# Fitting a minibinder to a CinA C-terminal domain

An arginine stood out on one strand of the target, a CinA C-terminal domain-containing protein from the Terrabacteria group, where a strand, a loop and a helix of a 71-residue minibinder converged. Every structure and binding outcome described here was predicted by computation, not measured.

Target sequence: MADDPLADRSELAGLADLAARLGQRCVALGLHIATVESCTGGLVGHLVTEVPGSSAYFVGGFVTYSDELKRETVGVPHDVLAAHGAVSAQVAMAMATGGRARTGADLAVSVTGIAGPAGGSPSKPVGLTYVAVADALGVAVRRHLWTGDRSENKRQSAAAALELLLERVDAAAASVAGPG

Starting binder: MFRFEEDLESYDIDGFMDLMRRSGLHDLTRDQTSRLMDRLFDGFPDDVIVEFTLFADGSQKPRIRRRRRRR

Predicted complex (target, then binder):
């Protein structure tokens, strides 16, 4: 059940479609994107780069798996990590903001969470994931609680990242189209 | 089948939104903003998508979205 290859392939096809639509919108709008991943381990960047021509809009990204790397590469403040832990809305927002600043991208997406099977606690259960996007309008963050195994949780987290990115790209399109 | 409005009626969303509006959120410190985010994310069940946006002008927008169910 947890290792159903056919279900995995169907989810991956859906992820590829999300990434392709994101790329089409980024090209149409002249927008560049970056990623700051933790629990997804590079899966978001992989999905983006599977789209032919992604170098036109994908700047690159970071896999900030440790707290130290979150601080050193994308500037997550030490006191924010100490107060809230890596899997928190505050750290997700800091990761996205820092990634946008460090890469110069128009939008940056961050993902931090607990894919499992271990690592959860009563206050932060396995499957807890925060996804954030920083852009010119500000920073949006969403909380998710996935109920799958490790691989399913990583795939769902990557989907959520691509979905929030696409929504924020579409919001930027509405802003460019003008006041009306 | 899942109906968005029925599930949200079990939570005091309007009261929370009134608190956000009355608080004058554009002048909040980082710590005050962080505490409001914690209340937002802790105040709703795990089966809804809770979103918080901090805009560049300092304004803030909480948003509650139902996780879609397949028909």
């Amino acid at each position: 059940m947890a290792d159903d290859p056919l279900a995995d392939r169907s989810e991956l096809a859906g992820l590829a479609d999300l990434a392709a639509r994101l790329g089409q919108r980024c090209v149409a709008l002249g927008l560049h994107i970056a990623t700051v991943e933790s629990c997804t381990g590079g899966l978001v960047g992989h999905l983006v780069t599977e789209v032919p021509g992604s170098s036109a809009y994908f700047v690159g990204g970071f896999v900030t798996y440790s707290d130290e790397l979150k601080r050193e590469t994308v500037g997550v403040p030490h006191d924010v990590l100490a107060a809230h832990g890596a899997v928190s809305a505050q750290v997700a927002m800091a990761m996205a903001t820092g990634g946008r600043a460090r890469t110069g991208a128009d939008l940056a997406v961050s993902v931090t969470g607990i894919a499992g099977p271990a690592g959860g606690s009563p206050s932060k259960p396995v499957g807890l994931t925060y996804v954030a996007v920083a852009d010119a309008l500000g920073v949006a963050v969403r909380r998710h609680l996935w109920t799958g195994d490790r691989s399913e949780n990583k795939r769902q987290s990557a989907a959520a990242a691509l979905e929030l990115l696409l929504e924020r790209v579409d919001a930027a399109a509405a802003s460019v189209a003008g006041p009306g | 089948m899942f109906r968005f409005e029925e599930d949200l009626e079990s939570y005091d969303i309007d009261g929370f939104m009134d608190l956000m509006r009355r608080s004058g959120l554009h002048d909040l410190t980082r710590d005050q903003t962080s505490r409001l985010m914690d209340r937002l994310f802790d105040g709703f069940p795990d089966d809804v998508i809770v979103e918080f946006t901090l805009f560049a002008d300092g304004s803030q927008k909480p948003r509650i979205r139902r996780r879609r169910r397949r028909r």

That arginine was the target's Arg143. Binder residues 50 to 56 ran alongside the target's Arg143 to Leu137, pairing backbone to backbone, while the binder's third helix faced His84, Ala89, Gln90 and Met93. Each variant carried replacements in the binder and was compared with the incumbent, the best design so far, initially the starting sequence.

## The helix, loop and strands

The first variant, p.Met37Gly with p.Ile49Val and p.Phe55Leu, was computed to be strongly unfavorable. Binder Met37 had rested on target Gln90 and Met93, Ile49 on Arg142 and His144, and Phe55 had grazed Leu137 and Gly138. Each replacement removed nonpolar surface, and glycine may have loosened the helix. No reliable complex emerged.

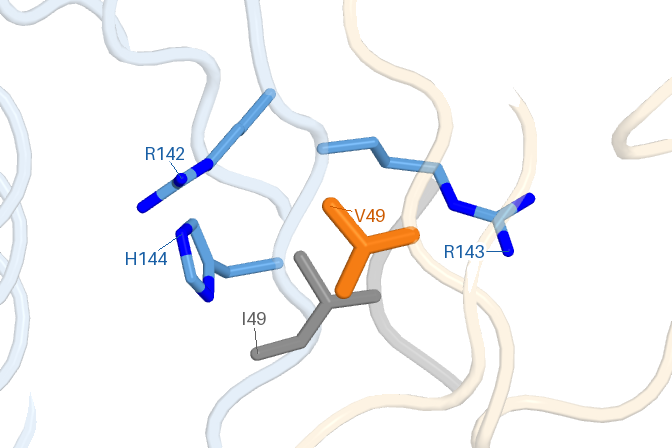
p.Ile49Val on the earlier pose by target Arg142, Arg143 and His144, with the old side chain gray, the new orange and target residues blue. These views use one predicted model apiece and draw its polar contacts as dashes; the description keeps to bonds found in a majority of the models.

Combining p.Phe52Asn, p.Phe55Leu and p.Arg65Lys was also computed to be very unfavorable. Binder Phe52 had paired with target Val141, and Arg65 had formed a salt bridge with Glu167. Lysine kept the charge, but asparagine suits strands poorly and might have disturbed the pairing. The variant's placement was uncertain.

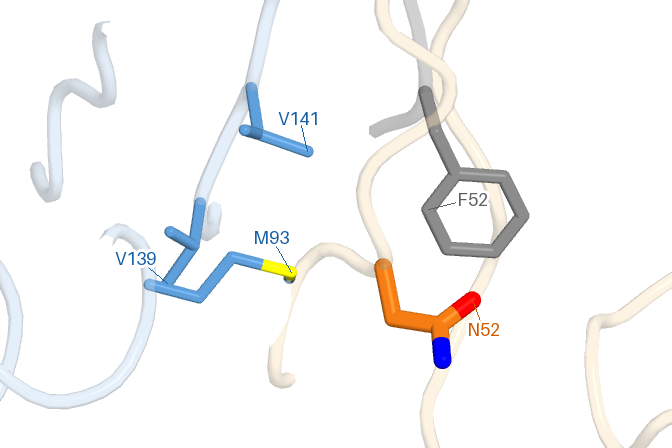
p.Phe52Asn on the earlier pose by target Met93, Val139 and Val141.

For p.Asp38Met, p.Phe44Trp and p.Arg63Tyr, the computed effect was strongly unfavorable. Methionine could not reproduce binder Asp38's hydrogen bond to target Gln90, and tryptophan enlarged a loop residue whose backbone had bonded to Arg143. Arg63 had lacked a steady partner. With no dependable pose, the cause stayed open.

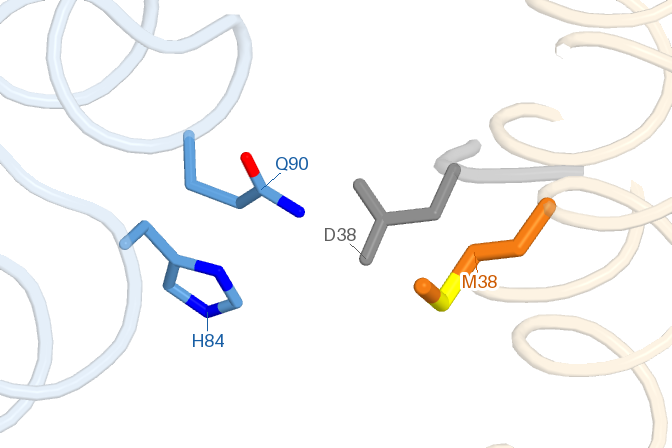
p.Asp38Met on the earlier pose by target His84 and Gln90.

A helix variant, p.Ser34Glu with p.Met37Leu and p.Phe41Met, was computed to be unfavorable and could not be placed reliably. Binder Ser34 had hydrogen-bonded to target His84 and Gln90, Met37 had lain against Gln90 and Met93, and Phe41 against Ala89, Val141 and Arg143. Leucine and methionine remained hydrophobic, whereas glutamate was perhaps too long for serine's place.

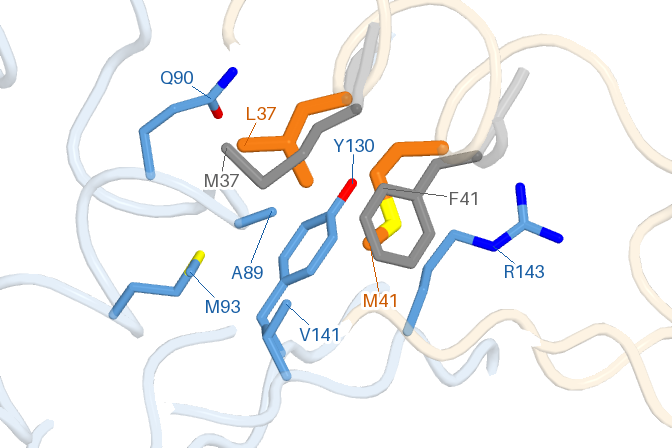
p.Phe41Met and p.Met37Leu by target Ala89, Gln90, Met93, Tyr130, Val141 and Arg143.

Together, p.Phe44Trp, p.Asp46Gly and p.His-for-phenylalanine at 52, written p.Phe52His, were computed to be unfavorable. Binder Phe44 and Phe52 had made backbone bonds to target Arg143 and Val141, and Asp46 had leaned on Leu145. A floppier loop or a more polar strand could have contributed, but the binding geometry was unresolved.

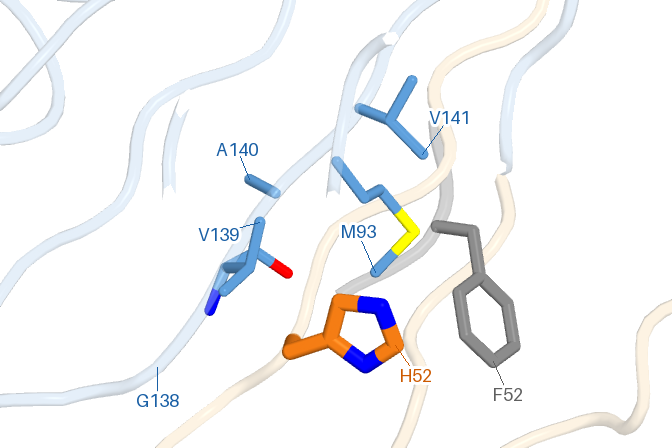
p.Phe52His on the earlier pose by target Met93 and Gly138 to Val141.

The set p.Asp46Tyr, p.Glu51Asp and p.Phe55Met proved strongly unfavorable in the computation. Binder Glu51 had formed a salt bridge with target Arg142, which the shorter aspartate might have struggled to reach. The contacts of Asp46 with Leu145 and Phe55 with Leu137 and Gly138 were also at stake, and no trustworthy pose separated these possibilities.

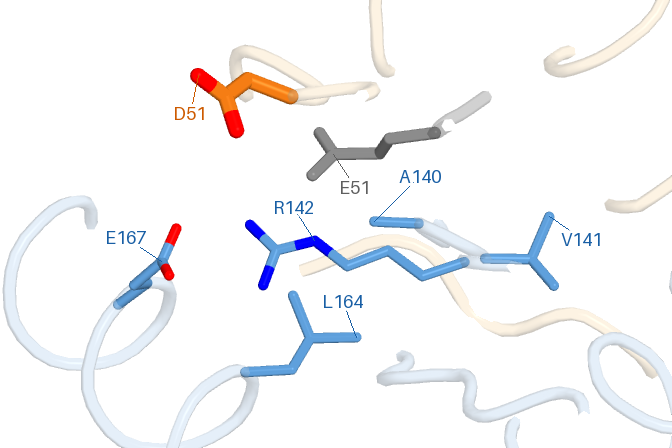
p.Glu51Asp on the earlier pose by target Ala140, Arg142 and Glu167.

Introducing p.Met37His, p.Asp46Phe and p.Arg63Gln was computed to be markedly unfavorable, leaving the complex ill defined. Histidine put a polar ring where binder Met37 had met target Gln90 and Met93, plausibly a poor match. Phenylalanine added bulk near Leu145, while Arg63 had no stable contact to lose.

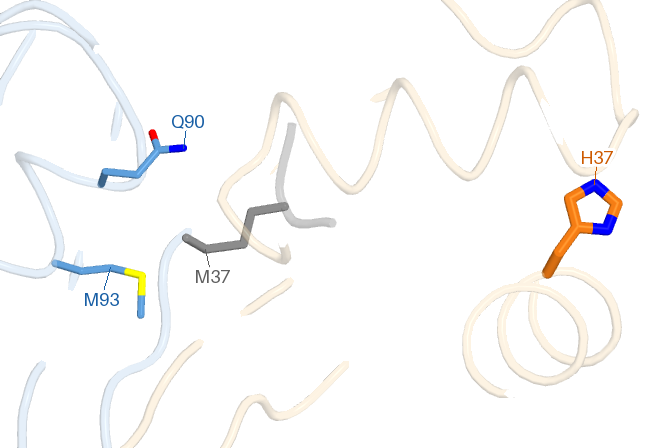
p.Met37His on the earlier pose by target Gln90 and Met93.

With p.Phe44Asp, p.Glu51Gln and p.Arg65Glu, the computed result was highly unfavorable. The replacements removed the charges that had linked binder Glu51 to target Arg142 and binder Arg65 to Glu167, and made a hydrophobic loop residue near Arg143 acidic. Any of these could have mattered, since no credible pose remained.

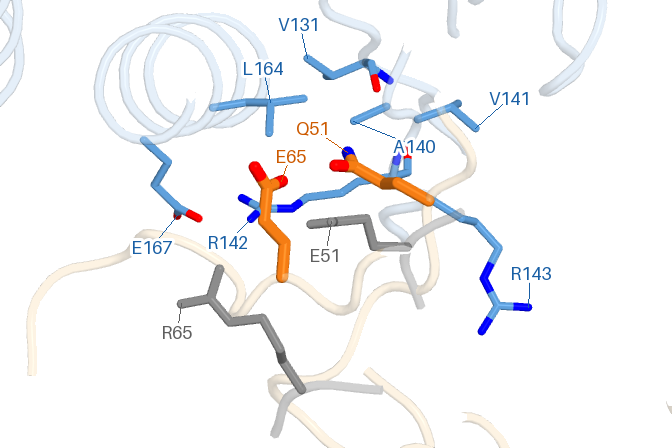
p.Glu51Gln and p.Arg65Glu on the earlier pose by target Arg142 and Glu167.

## The strand along Val141

On its own, p.Phe52Leu was computed to be unfavorable. The binder's backbone bond to target Val141 survived, so the contacts did not explain the loss. Phenylalanine may have filled the space near target Met93, or supported the binder's fold, better than leucine.

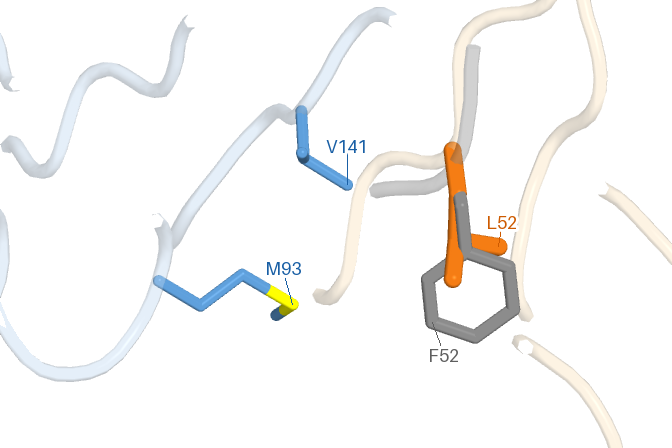
p.Phe52Leu by target Met93 and Val141.

The variant p.Phe52Trp, p.Phe55Val and p.Ala56Val was computed to be strongly unfavorable. Binder Phe52 and Ala56 had made backbone bonds to target Val141 and Leu137, with Phe55 brushing the latter. Extra bulk at 52 and 56 might have crowded the pairing, although the model could not settle on a placement.

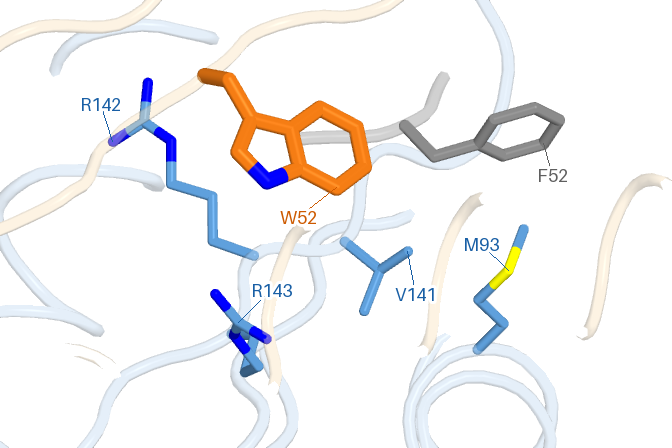
p.Phe52Trp on the earlier pose by target Met93 and Val141 to Arg143.

A large unfavorable change was computed for p.Phe44Trp, p.Val50Met and p.Glu51Phe. Binder Phe44 and Val50 had both bonded to target Arg143 through their backbones. Methionine favors strands less than valine, and phenylalanine could not retain Glu51's salt bridge to Arg142. The pose was again unreliable.

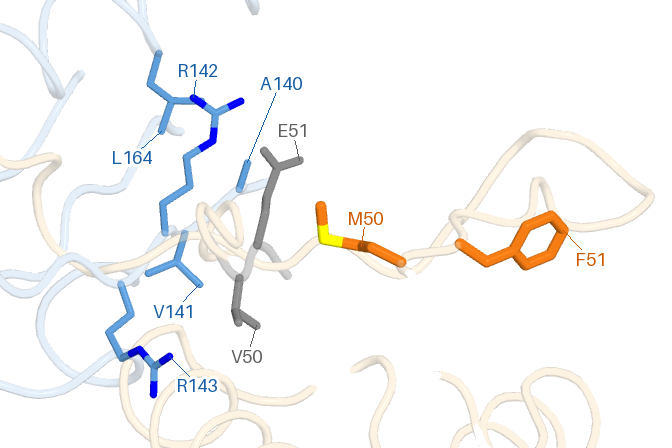
p.Glu51Phe and p.Val50Met on the earlier pose by target Ala140 to Arg143.

## The helix facing His84 and Gln90

The single replacement p.Ser34Asp was computed to be favorable, and this variant became the incumbent. Binder Ser34 had hydrogen-bonded to target His84 and Gln90; aspartate kept the bond to His84 and settled against it, but let go of Gln90. A short carboxylate may have suited the histidine better than a hydroxyl.

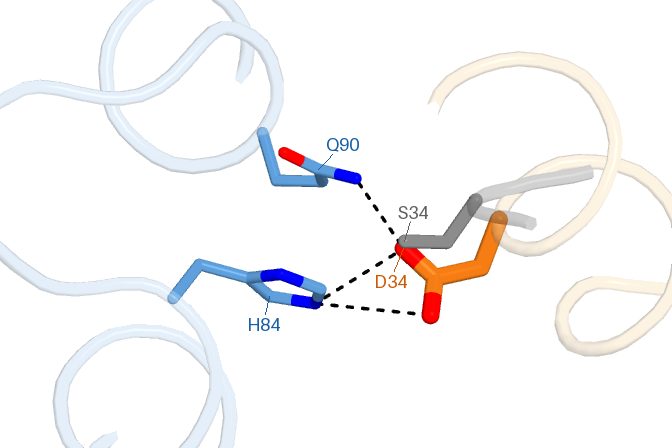
p.Ser34Asp by target His84 and Gln90.

Adding p.Leu40Val, p.Phe41Met and p.Arg70His was computed to be favorable, and all were carried forward. Binder Phe41 had lain against target Ala89, Tyr130, Val141 and Arg143. Methionine kept Ala89 and Tyr130 and made a backbone bond to Arg143, perhaps aided by its flexibility. Positions 40 and 70 had no lasting target contact before or after, but indirect effects could not be excluded.

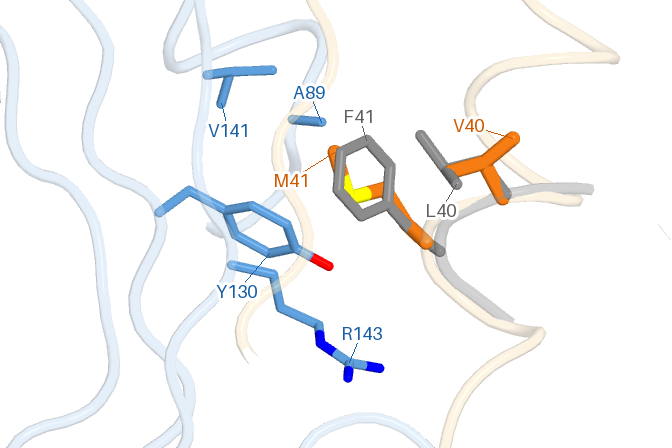
p.Phe41Met and p.Leu40Val, with target Ala89, Tyr130, Val141 and Arg143.

Next, p.Asp34Glu, p.Asp38Arg and p.Thr53Gly were computed to be very unfavorable, with no convincing pose. In the incumbent, binder Asp34 had bonded to target His84 and Gln90, Asp38 to Gln90, and Thr53 had rested on Ala140. Longer side chains might have overshot their partners, and glycine could have weakened the strand.

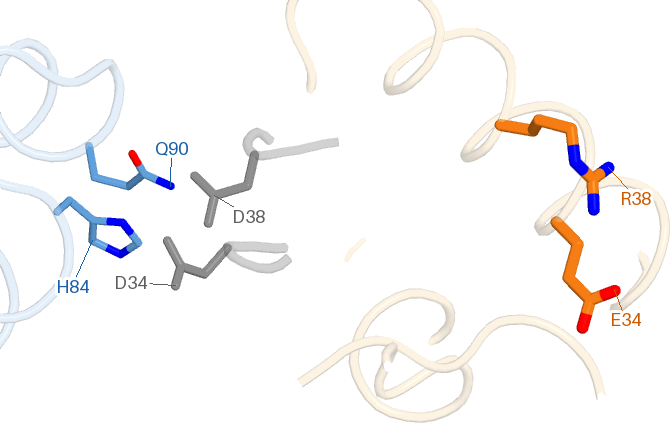
p.Asp34Glu and p.Asp38Arg on the earlier pose by target His84 and Gln90.

## The strand beside Leu137 and Val139

By itself, p.Phe55Arg was computed to be strongly unfavorable. Both binder side chains only skimmed target Leu137 and Gly138, so the contacts offered no explanation. The ring may have served the binder's own structure.

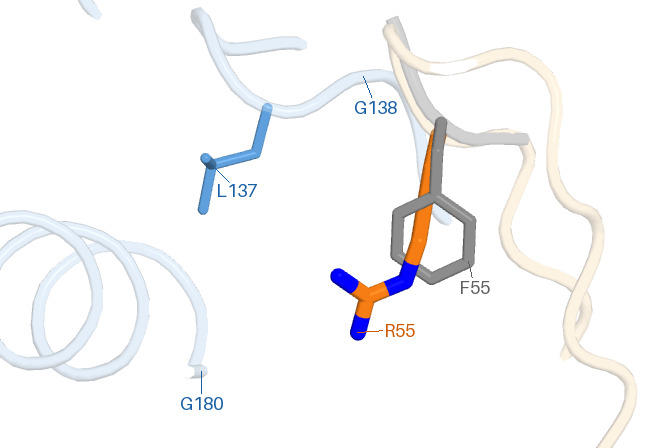
p.Phe55Arg by target Leu137, Gly138 and Gly180.

At the neighboring position, p.Leu54Lys was computed to be sharply unfavorable. Lysine kept the backbone bond to target Val139 but lost binder Leu54's packing against Met93. Binder Arg65 gained a salt bridge to Glu167, and Arg63 and Arg67 no longer lay near like charges. A charge at this hydrophobic contact apparently outweighed those benefits.

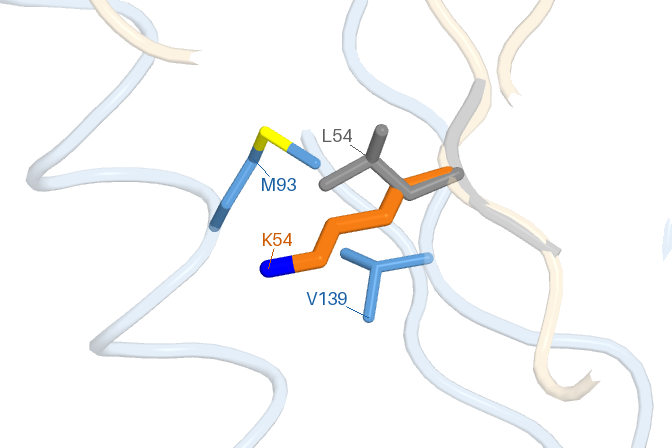
p.Leu54Lys by target Met93 and Val139.

## The helix and loop around Arg143

The combination p.Met37Leu, p.Asp38Lys and p.Asp46Ile was computed to be favorable and displaced the incumbent. Binder Leu37 preserved methionine's contacts with target Ala89, Gln90 and Met93. Lys38 merely brushed Gln90, giving up aspartate's hydrogen bond, and Asp34 lost its bond to His84. Ile46 nestled against Pro125, Leu128 and Arg143, whereas aspartate had touched Leu145. This new hydrophobic contact was a plausible source of the gain, though it was never isolated.

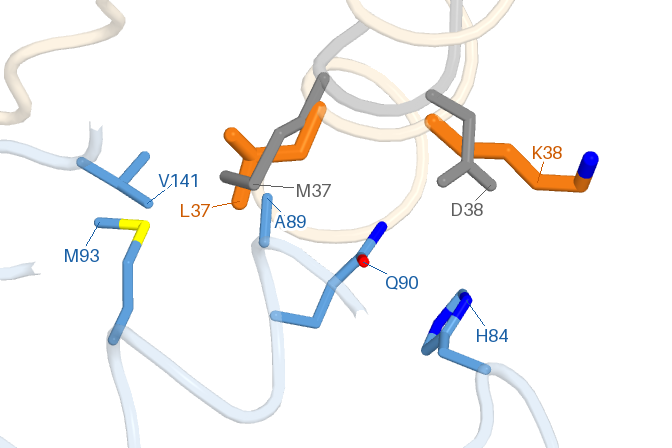
p.Met37Leu and p.Asp38Lys by target His84, Ala89, Gln90, Met93 and Val141.

## The whole interface

That variant was the best overall, computed to be far more favorable than the start, with a confidently predicted interface. It carried p.Ser34Asp, p.Met37Leu, p.Asp38Lys, p.Leu40Val, p.Phe41Met, p.Asp46Ile and p.Arg70His.

Final binder: MFRFEEDLESYDIDGFMDLMRRSGLHDLTRDQTDRLLKRVMDGFPIDVIVEFTLFADGSQKPRIRRRRRHR

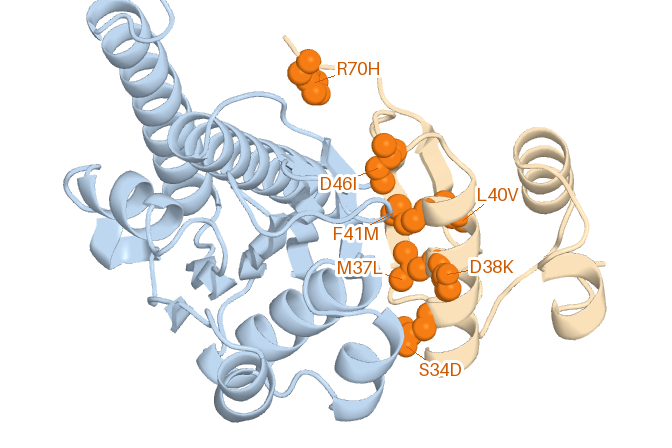
The final complex, with the target pale blue, the binder pale orange and side chains differing from the start as orange spheres.

The predictions favored an intact strand pairing, with binder Val50, Phe52, Leu54 and Ala56 bonded to the backbone of target Arg143, Val141, Val139 and Leu137. They favored hydrophobic cover for target Met93 from binder Leu37, Phe52 and Leu54. The best design also placed Met41 against target Ala89 and Tyr130, Ile46 against Pro125 and Leu128, and loop backbone around Arg143.

Among polar positions, the predictions preferred aspartate to serine at binder 34. Glutamate there appeared only in unfavorable combinations, and because p.Met37Leu and p.Phe41Met later joined favorable variants, it was the leading suspect in their first pairing. The final model held salt bridges from binder Glu51, Arg30 and Arg67 to target Arg142, Asp79 and Glu167, respectively, while the hydrogen bond from position 38 appeared dispensable.

The clearest changes to avoid were leucine at 52, lysine at 54 and arginine at 55, each computed to be unfavorable alone. Glycine at the interface and replacements of Glu51 also fared poorly in the predictions, though only alongside other changes.